Researcher: A tryptophan sits on a helix in the binding site of our target, YhcF, a GntR-family DNA-binding transcriptional regulator from Micrococcaceae.

The target sequence is MKSPIPSWLSTSSLQEYAGPPVVQITSAVVDAINRADAASGDRLPPVRKLAEHLGVAVNTVAKAYKRLEDWELVEGRGRGGTVVSTDAFRLRDDVRRMAASLVRAANRAGIRVEELHSMVDAAHERQRDVASSTANGLESNTRSPKMRE

The starting minibinder is MLSEESKEELRRRAKELAERAFETVERRLGVKISEEEKEEMRKHLEEAVETFIETGDYEALFDNLFSKIKNKLSRFFFVVLFSPLLKLLAEVAQ

Computed backbone of the complex, before any changes:
């Protein structure tokens, strides 16, 4: 259940970040996630072990981990400790899952794939019409699905 | 605490960081962020920066940013922005 202290949570590494220890710990974890040095499923050190290693109060580490959890970058797993979460970076997978559900619903309704494409194109055009009602870009769309083509 | 020159530098560079973060998010996730969502994120960042200018308090800055993030896209934006923003704050504050 215990994780070793990664080098990016060492005292020397944390001193590179501004602010109090809570901010430094939070920043180091976020930075490691952005660099892919901390990957989905990786365990963070137990709160007490990291606090002992850094020479800071247990509550300081707990507060940093709580912030990361509130940001959905990590998850508490009870006895499994704290684990880096995939949810912050799964937006494309969510879209893929929704598309699979859409295909299944279309199959149940007897909608052929060509018609399904037309339905998606129409939804896309509706979104573009809402977006272009601001002064953002041209008001006419030359790439409209199925209007003249 | 911060000179007026440093406050202006922080505001200007924070806006630049936001624009780079939008590009990074769009590239990494293969999505387009709507202009409405971008403006909301700019506004939240601006408010957090002004809180830091007024207080010098890193915890207040990040607690403020976190309290206004309500969806996965804005959360990812602030995760991408976080480390560059912290480095900027350190540079401006010495």

How do they meet?

Modeller: Every structure and binding outcome here is computed, not measured. Binder helix 3 lays Y58 on the target's A18–P20 loop and pairs E59 and D63 with target R67. F66, on the same helix, and F82, on helix 4, rest against that tryptophan, W71.

Researcher: What does F66A/F76K do in the first trial?

Modeller: It is predicted to improve binding and becomes the template, the design that further substitutions build on. Binder A66 still touches target W71, and binder F78 joins it as the pose shifts. Position 76 gives up packing on target F89 and only grazes N34. Neither substitution can be credited alone.

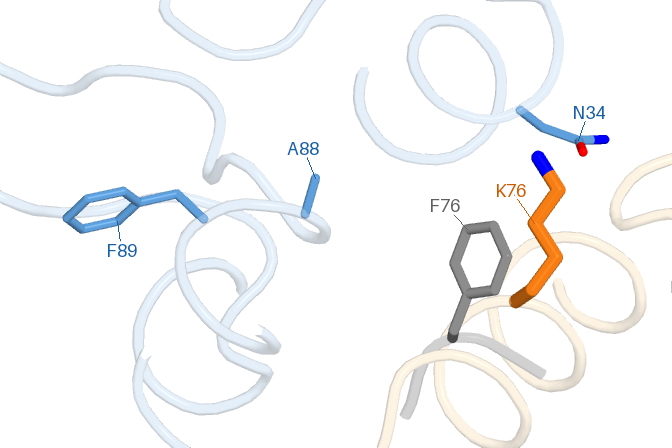
F76K near target N34, A88 and F89, with the old side chain gray, the new one orange and target residues blue. Only one of the repeated predictions is pictured each time, with dashes for its possible hydrogen bonds; only those that persist from model to model count as bonds in the text.

Researcher: And V80A, on helix 4?

Modeller: That is expected to be a weaker binder. The valine only brushes target N34, and alanine has no lasting contact. The pose shifts, bringing binder R28 near the like-charged target R97, but the cause is unclear.

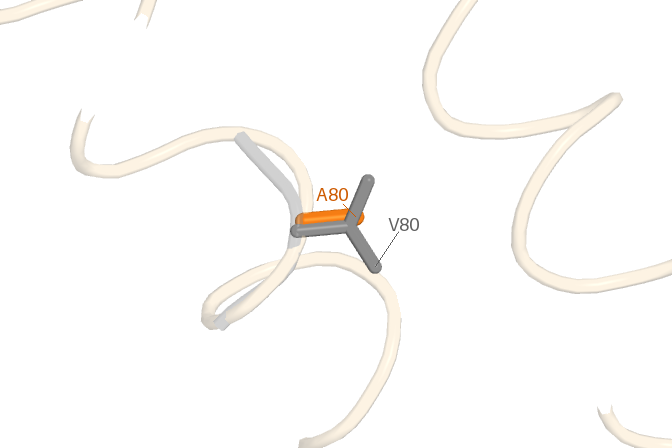
V80A, with the old binder laid onto the new pose and no target residue close enough to draw.

Researcher: What about F62V, on helix 3?

Modeller: It scores about level with the template, which stays. The ring's packing on target W71 gives way to faint contact with V23 and R67 in a shifted pose, so the ring seems dispensable.

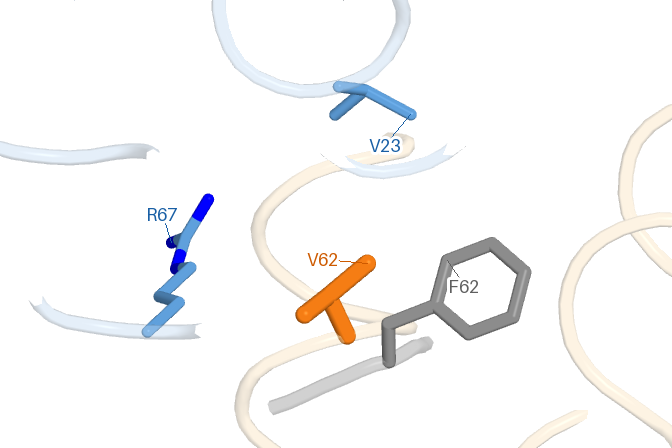
F62V near target V23 and R67, with the old binder laid onto the new pose.

Researcher: How does K72F/F82T fare?

Modeller: It scores below the template. Binder position 72 loses target D87, and T82 hardly reaches V30 and W71, where phenylalanine packs well. A small polar residue may cover that greasy patch poorly, but the two substitutions aren't separated.

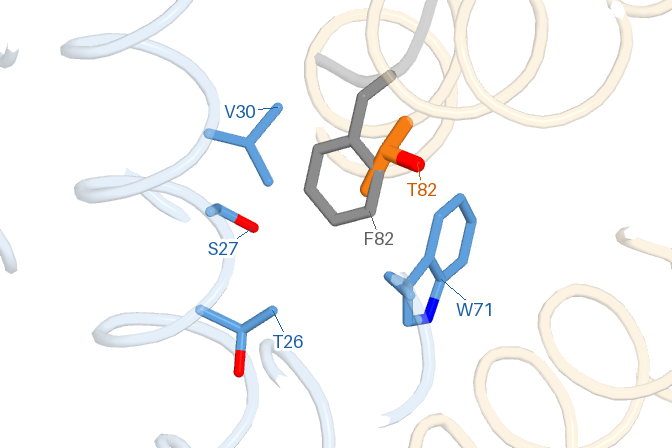
F82T near target T26, S27, V30 and W71.

Researcher: And the trial of F62Q?

Modeller: It is expected to be a stronger binder and is carried forward. Glutamine keeps the packing on target W71, adds V23, and hydrogen-bonds to T26, S27, R67 and the V23 backbone. Its amide probably satisfies polar groups that neither phenylalanine nor valine can.

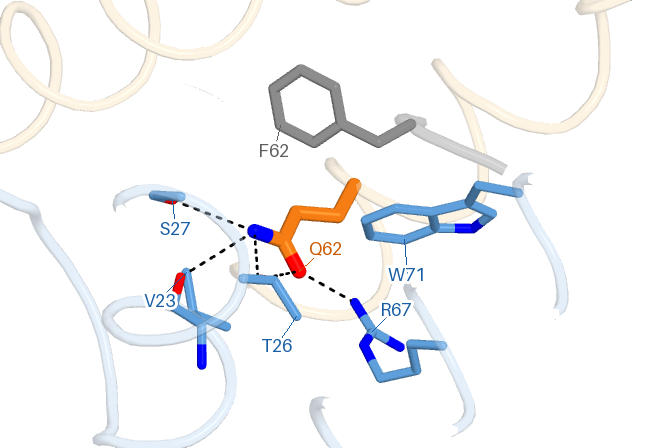
F62Q among target V23, T26, S27, R67 and W71.

Researcher: What happens with L86F, on helix 4?

Modeller: It scores above the template and replaces it. Leucine only skims target A18, V23 and S27. Phenylalanine packs on V23, and its backbone hydrogen-bonds to that of A18, suggesting that the helix sits better against the loop.

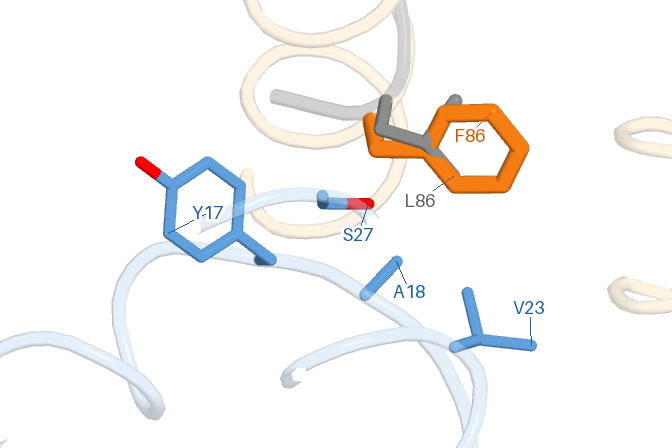
L86F near target Y17, A18, V23 and S27.

Researcher: And F78L/F86M/L89M?

Modeller: That is predicted to impair binding severely. Binder position 78 leaves target W71, 86 loses its hold on A18 and V23, and 89 loses a light touch on A18. Binder S83 also drops its hydrogen bonds to the target backbone. This trial alone cannot apportion the blame.

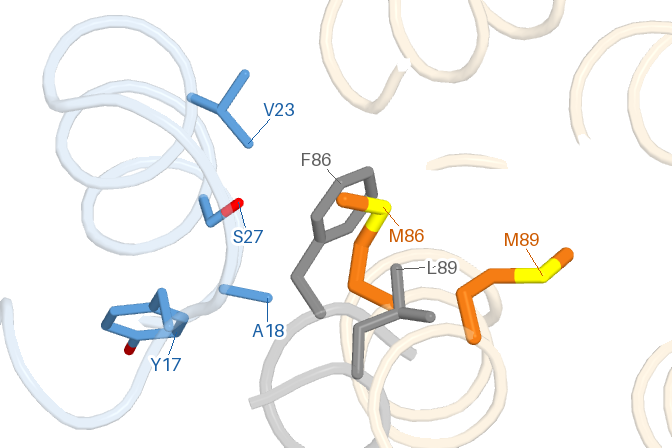
F86M and L89M near target Y17, A18, V23 and S27.

Researcher: What does L29E do, on helix 1?

Modeller: It is predicted to leave binding much the same and isn't kept. Neither side chain makes steady contact with the target in this pose.

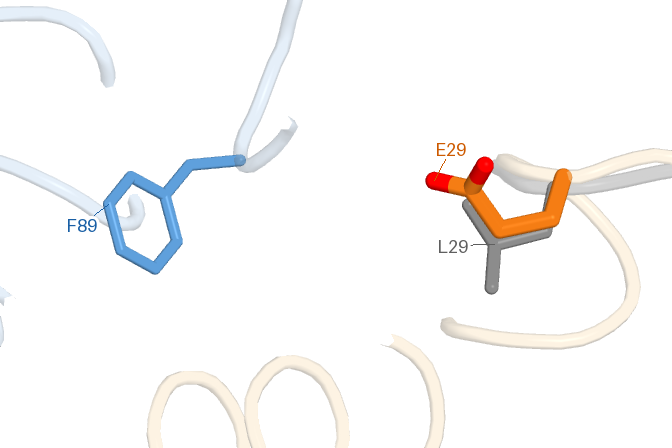
L29E near target F89.

Researcher: And F86M by itself?

Modeller: It scores on a par with the template, so phenylalanine stays. Methionine preserves the backbone bond to target A18 and packs on S27 instead of V23. The earlier triple's loss therefore seems to need F78L, L89M or both, perhaps in combination with this substitution.

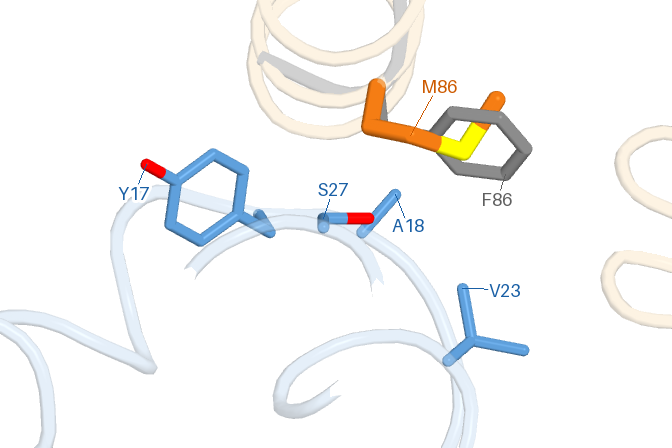
F86M near target Y17, A18, V23 and S27.

Researcher: How about Y58S/E59S/K72A?

Modeller: It is expected to be a far weaker binder. Binder S58 scarcely touches the target's A18–P20 loop and V23, which tyrosine covers. S59 hydrogen-bonds to target R67 but loses the K63 salt bridge and the packing on V22 and V23. Position 72 has little contact either way, so I suspect the serines.

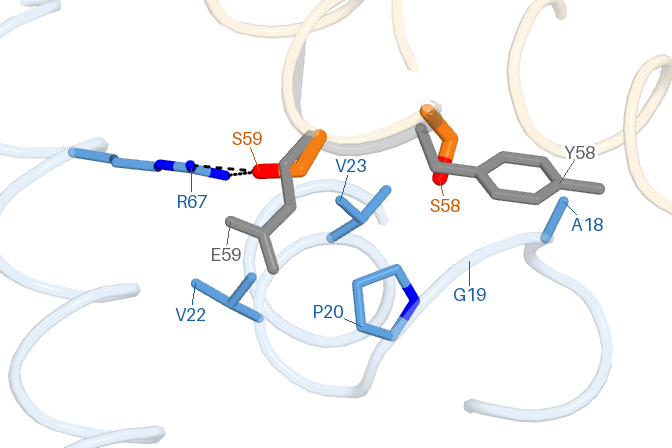
E59S and Y58S near target A18, G19, P20, V22, V23 and R67, with the old binder laid onto the new pose.

Researcher: What does the F86K trial give?

Modeller: It scores far below the template. Lysine loses the packing on target V23 and the backbone bond to A18, while binder Y58 slips off P20. Leucine also lacks that bond, whereas phenylalanine and methionine make it. A charge beside this nonpolar patch probably adds a further cost.

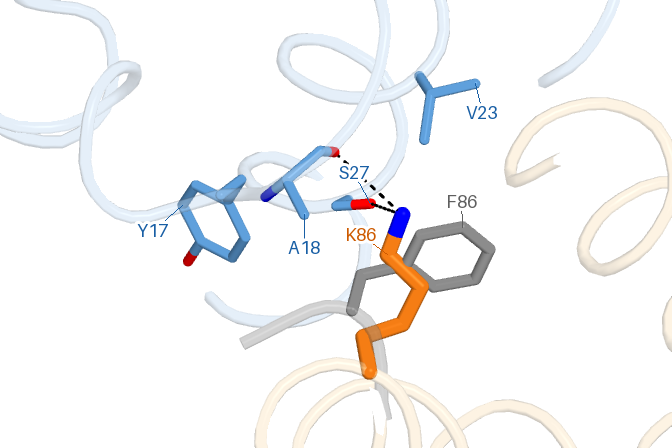
F86K near target Y17, A18, V23 and S27.

Researcher: And A90V, further along helix 4?

Modeller: Predicted binding is essentially unchanged, and alanine stays. Both pack on target Y17 and A18, so the extra bulk finds no new partner.

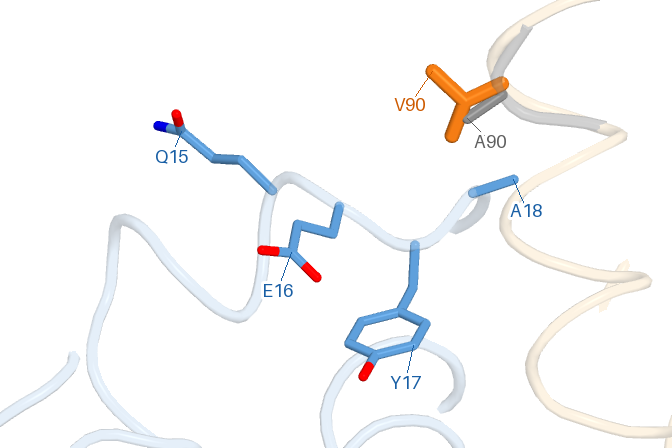
A90V near target Q15, E16, Y17 and A18, with the old binder laid onto the new pose.

Researcher: What about S83G?

Modeller: It is predicted to improve binding and joins the template. Serine hydrogen-bonds to the backbone of target S27 and D31, while glycine makes only glancing contact. Binder Q62 regains a bond to S27 that L86F had cost it. Perhaps the helices fit better without a side chain here, though the contacts don't fully explain the gain.

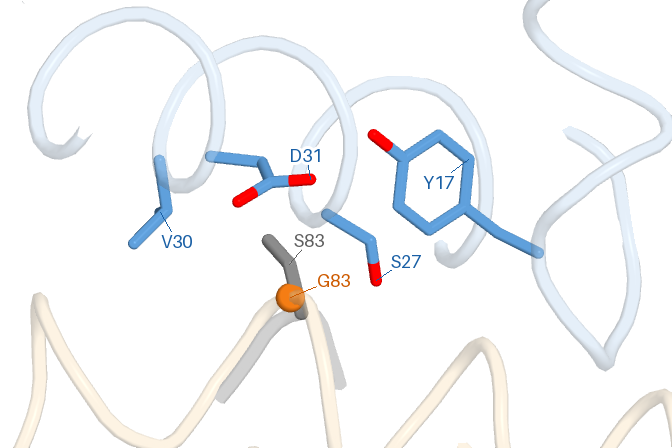
S83G near target Y17, S27, V30 and D31.

Researcher: And V79I?

Modeller: It scores about even with the template and is set aside. Isoleucine keeps target N34 and L73 but loses valine's packing on V30. Either branched hydrophobic residue appears to fit.

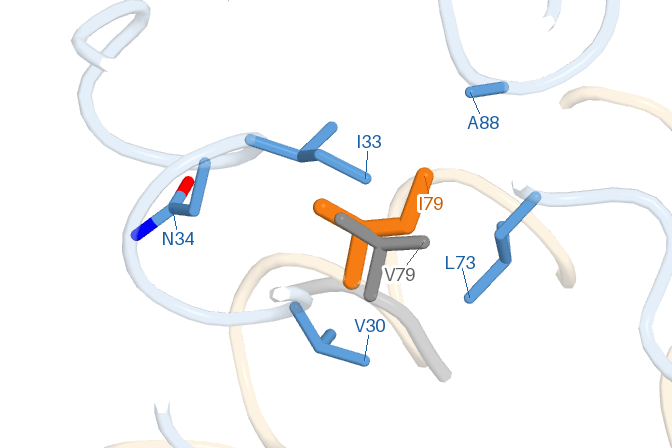
V79I near target V30, I33, N34, L73 and A88.

Researcher: What does E37I do, on helix 2?

Modeller: It is expected to bind about as well and isn't adopted. Neither residue holds a contact with the target.

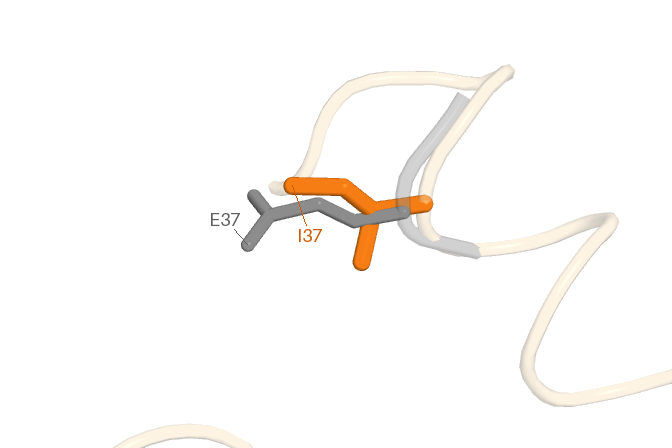
E37I, with no target residue close enough to draw.

Researcher: How does K76N/V80A/G83R come out?

Modeller: It is predicted to impair binding sharply. Binder R83 forms salt bridges with target E16 and D31 but sits near the positive R35, and binder F86 loses Y17 and its bond to A18. Position 76 leaves target F89, while 80 still just brushes N34. Arginine may wedge the helices apart, although V80A already scored lower on an earlier template.

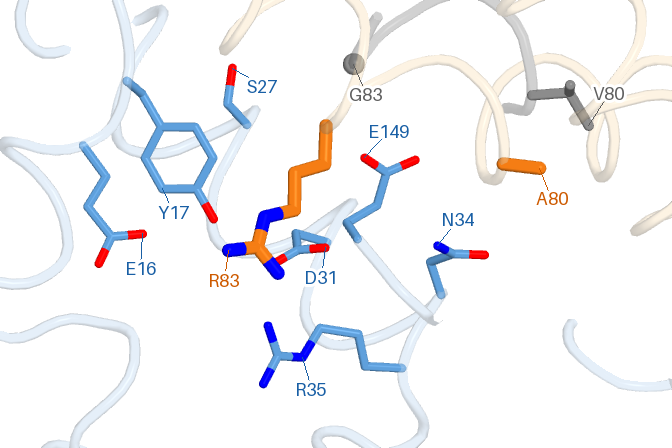
G83R and V80A near target E16, Y17, S27, D31, N34 and R35.

Researcher: And V79I/F82L/A90K?

Modeller: That is expected to be a stronger binder and becomes the template. Binder I79 adds target R90 to V30, N34 and L73. L82 keeps V30 but gives up S27 and W71. Binder K90 retains Y17 and A18, adds E16 and hydrogen-bonds to the Q15 backbone. Its reach is a plausible source of the gain, but only V79I has been tried alone, to little effect.

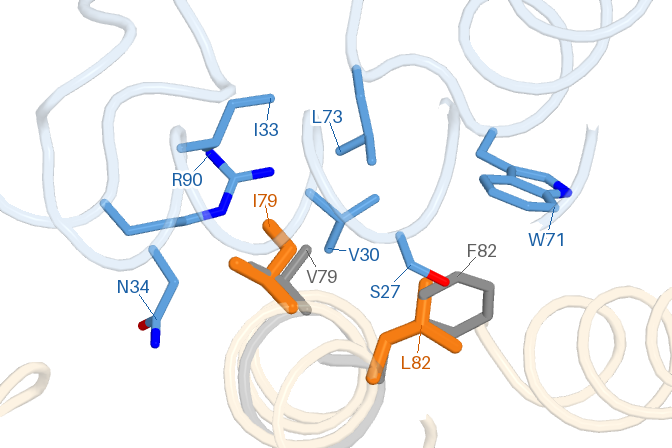
V79I and F82L near target V30, N34, W71, L73 and R90.

Researcher: What about K76L?

Modeller: It scores level with the template, so lysine stays. Leucine trades a salt bridge with target D93 and packing on R90 for packing on F89, apparently an even exchange.

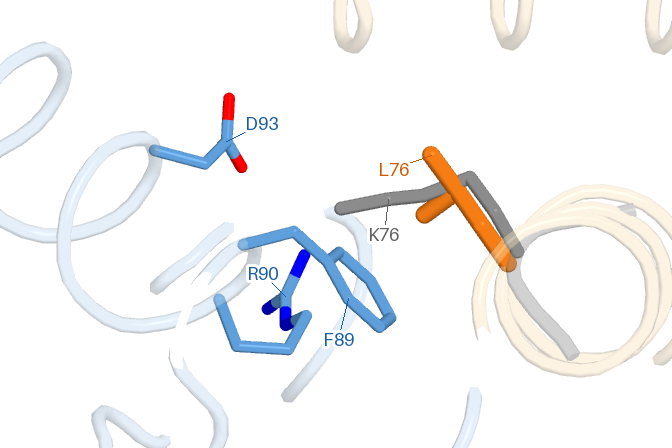
K76L near target F89, R90 and D93.

Researcher: Which design is best overall?

Modeller: The template carrying F62Q/F66A/F76K/V79I/F82L/S83G/L86F/A90K. It scores far above the start, and its interface is predicted with confidence.

Its sequence is MLSEESKEELRRRAKELAERAFETVERRLGVKISEEEKEEMRKHLEEAVETFIETGDYEALQDNLASKIKNKLSRKFFIVLLGPLFKLLKEVAQ

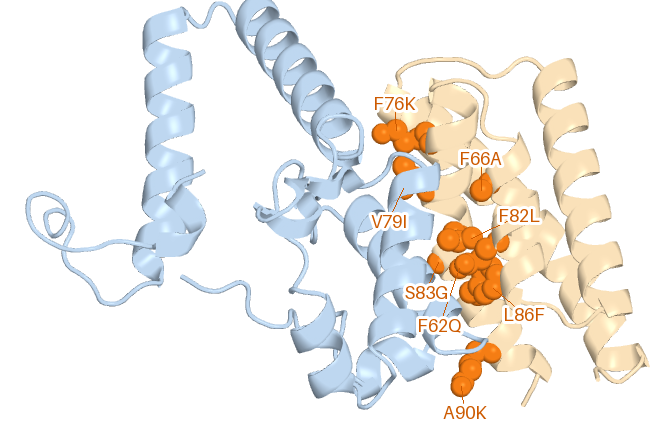
The final complex, with the target pale blue, the binder pale orange and side chains that differ from the start as orange spheres.

Researcher: So what does this target want from a binder?

Modeller: The predictions favor a mix of packing and well-placed polar groups from helices 3 and 4. Single substitutions support glutamine at binder position 62, bonding around target V23, T26, S27 and R67, along with glycine at 83 and phenylalanine or methionine at 86, beside target A18.

With less direct evidence, they favor binder Y58 over the target's loop, acids at 59 and 63 facing target K63 and R67, and A66 and F78 against W71. Hydrophobic residues at binder 79 and 82 cover target V30, and binder K90 reaches toward Q15 and E16.

They argue against lysine at binder position 86 and alanine at 80. Judging from combined substitutions only, they also disfavor arginine at 83, threonine at 82 and serines at 58 and 59.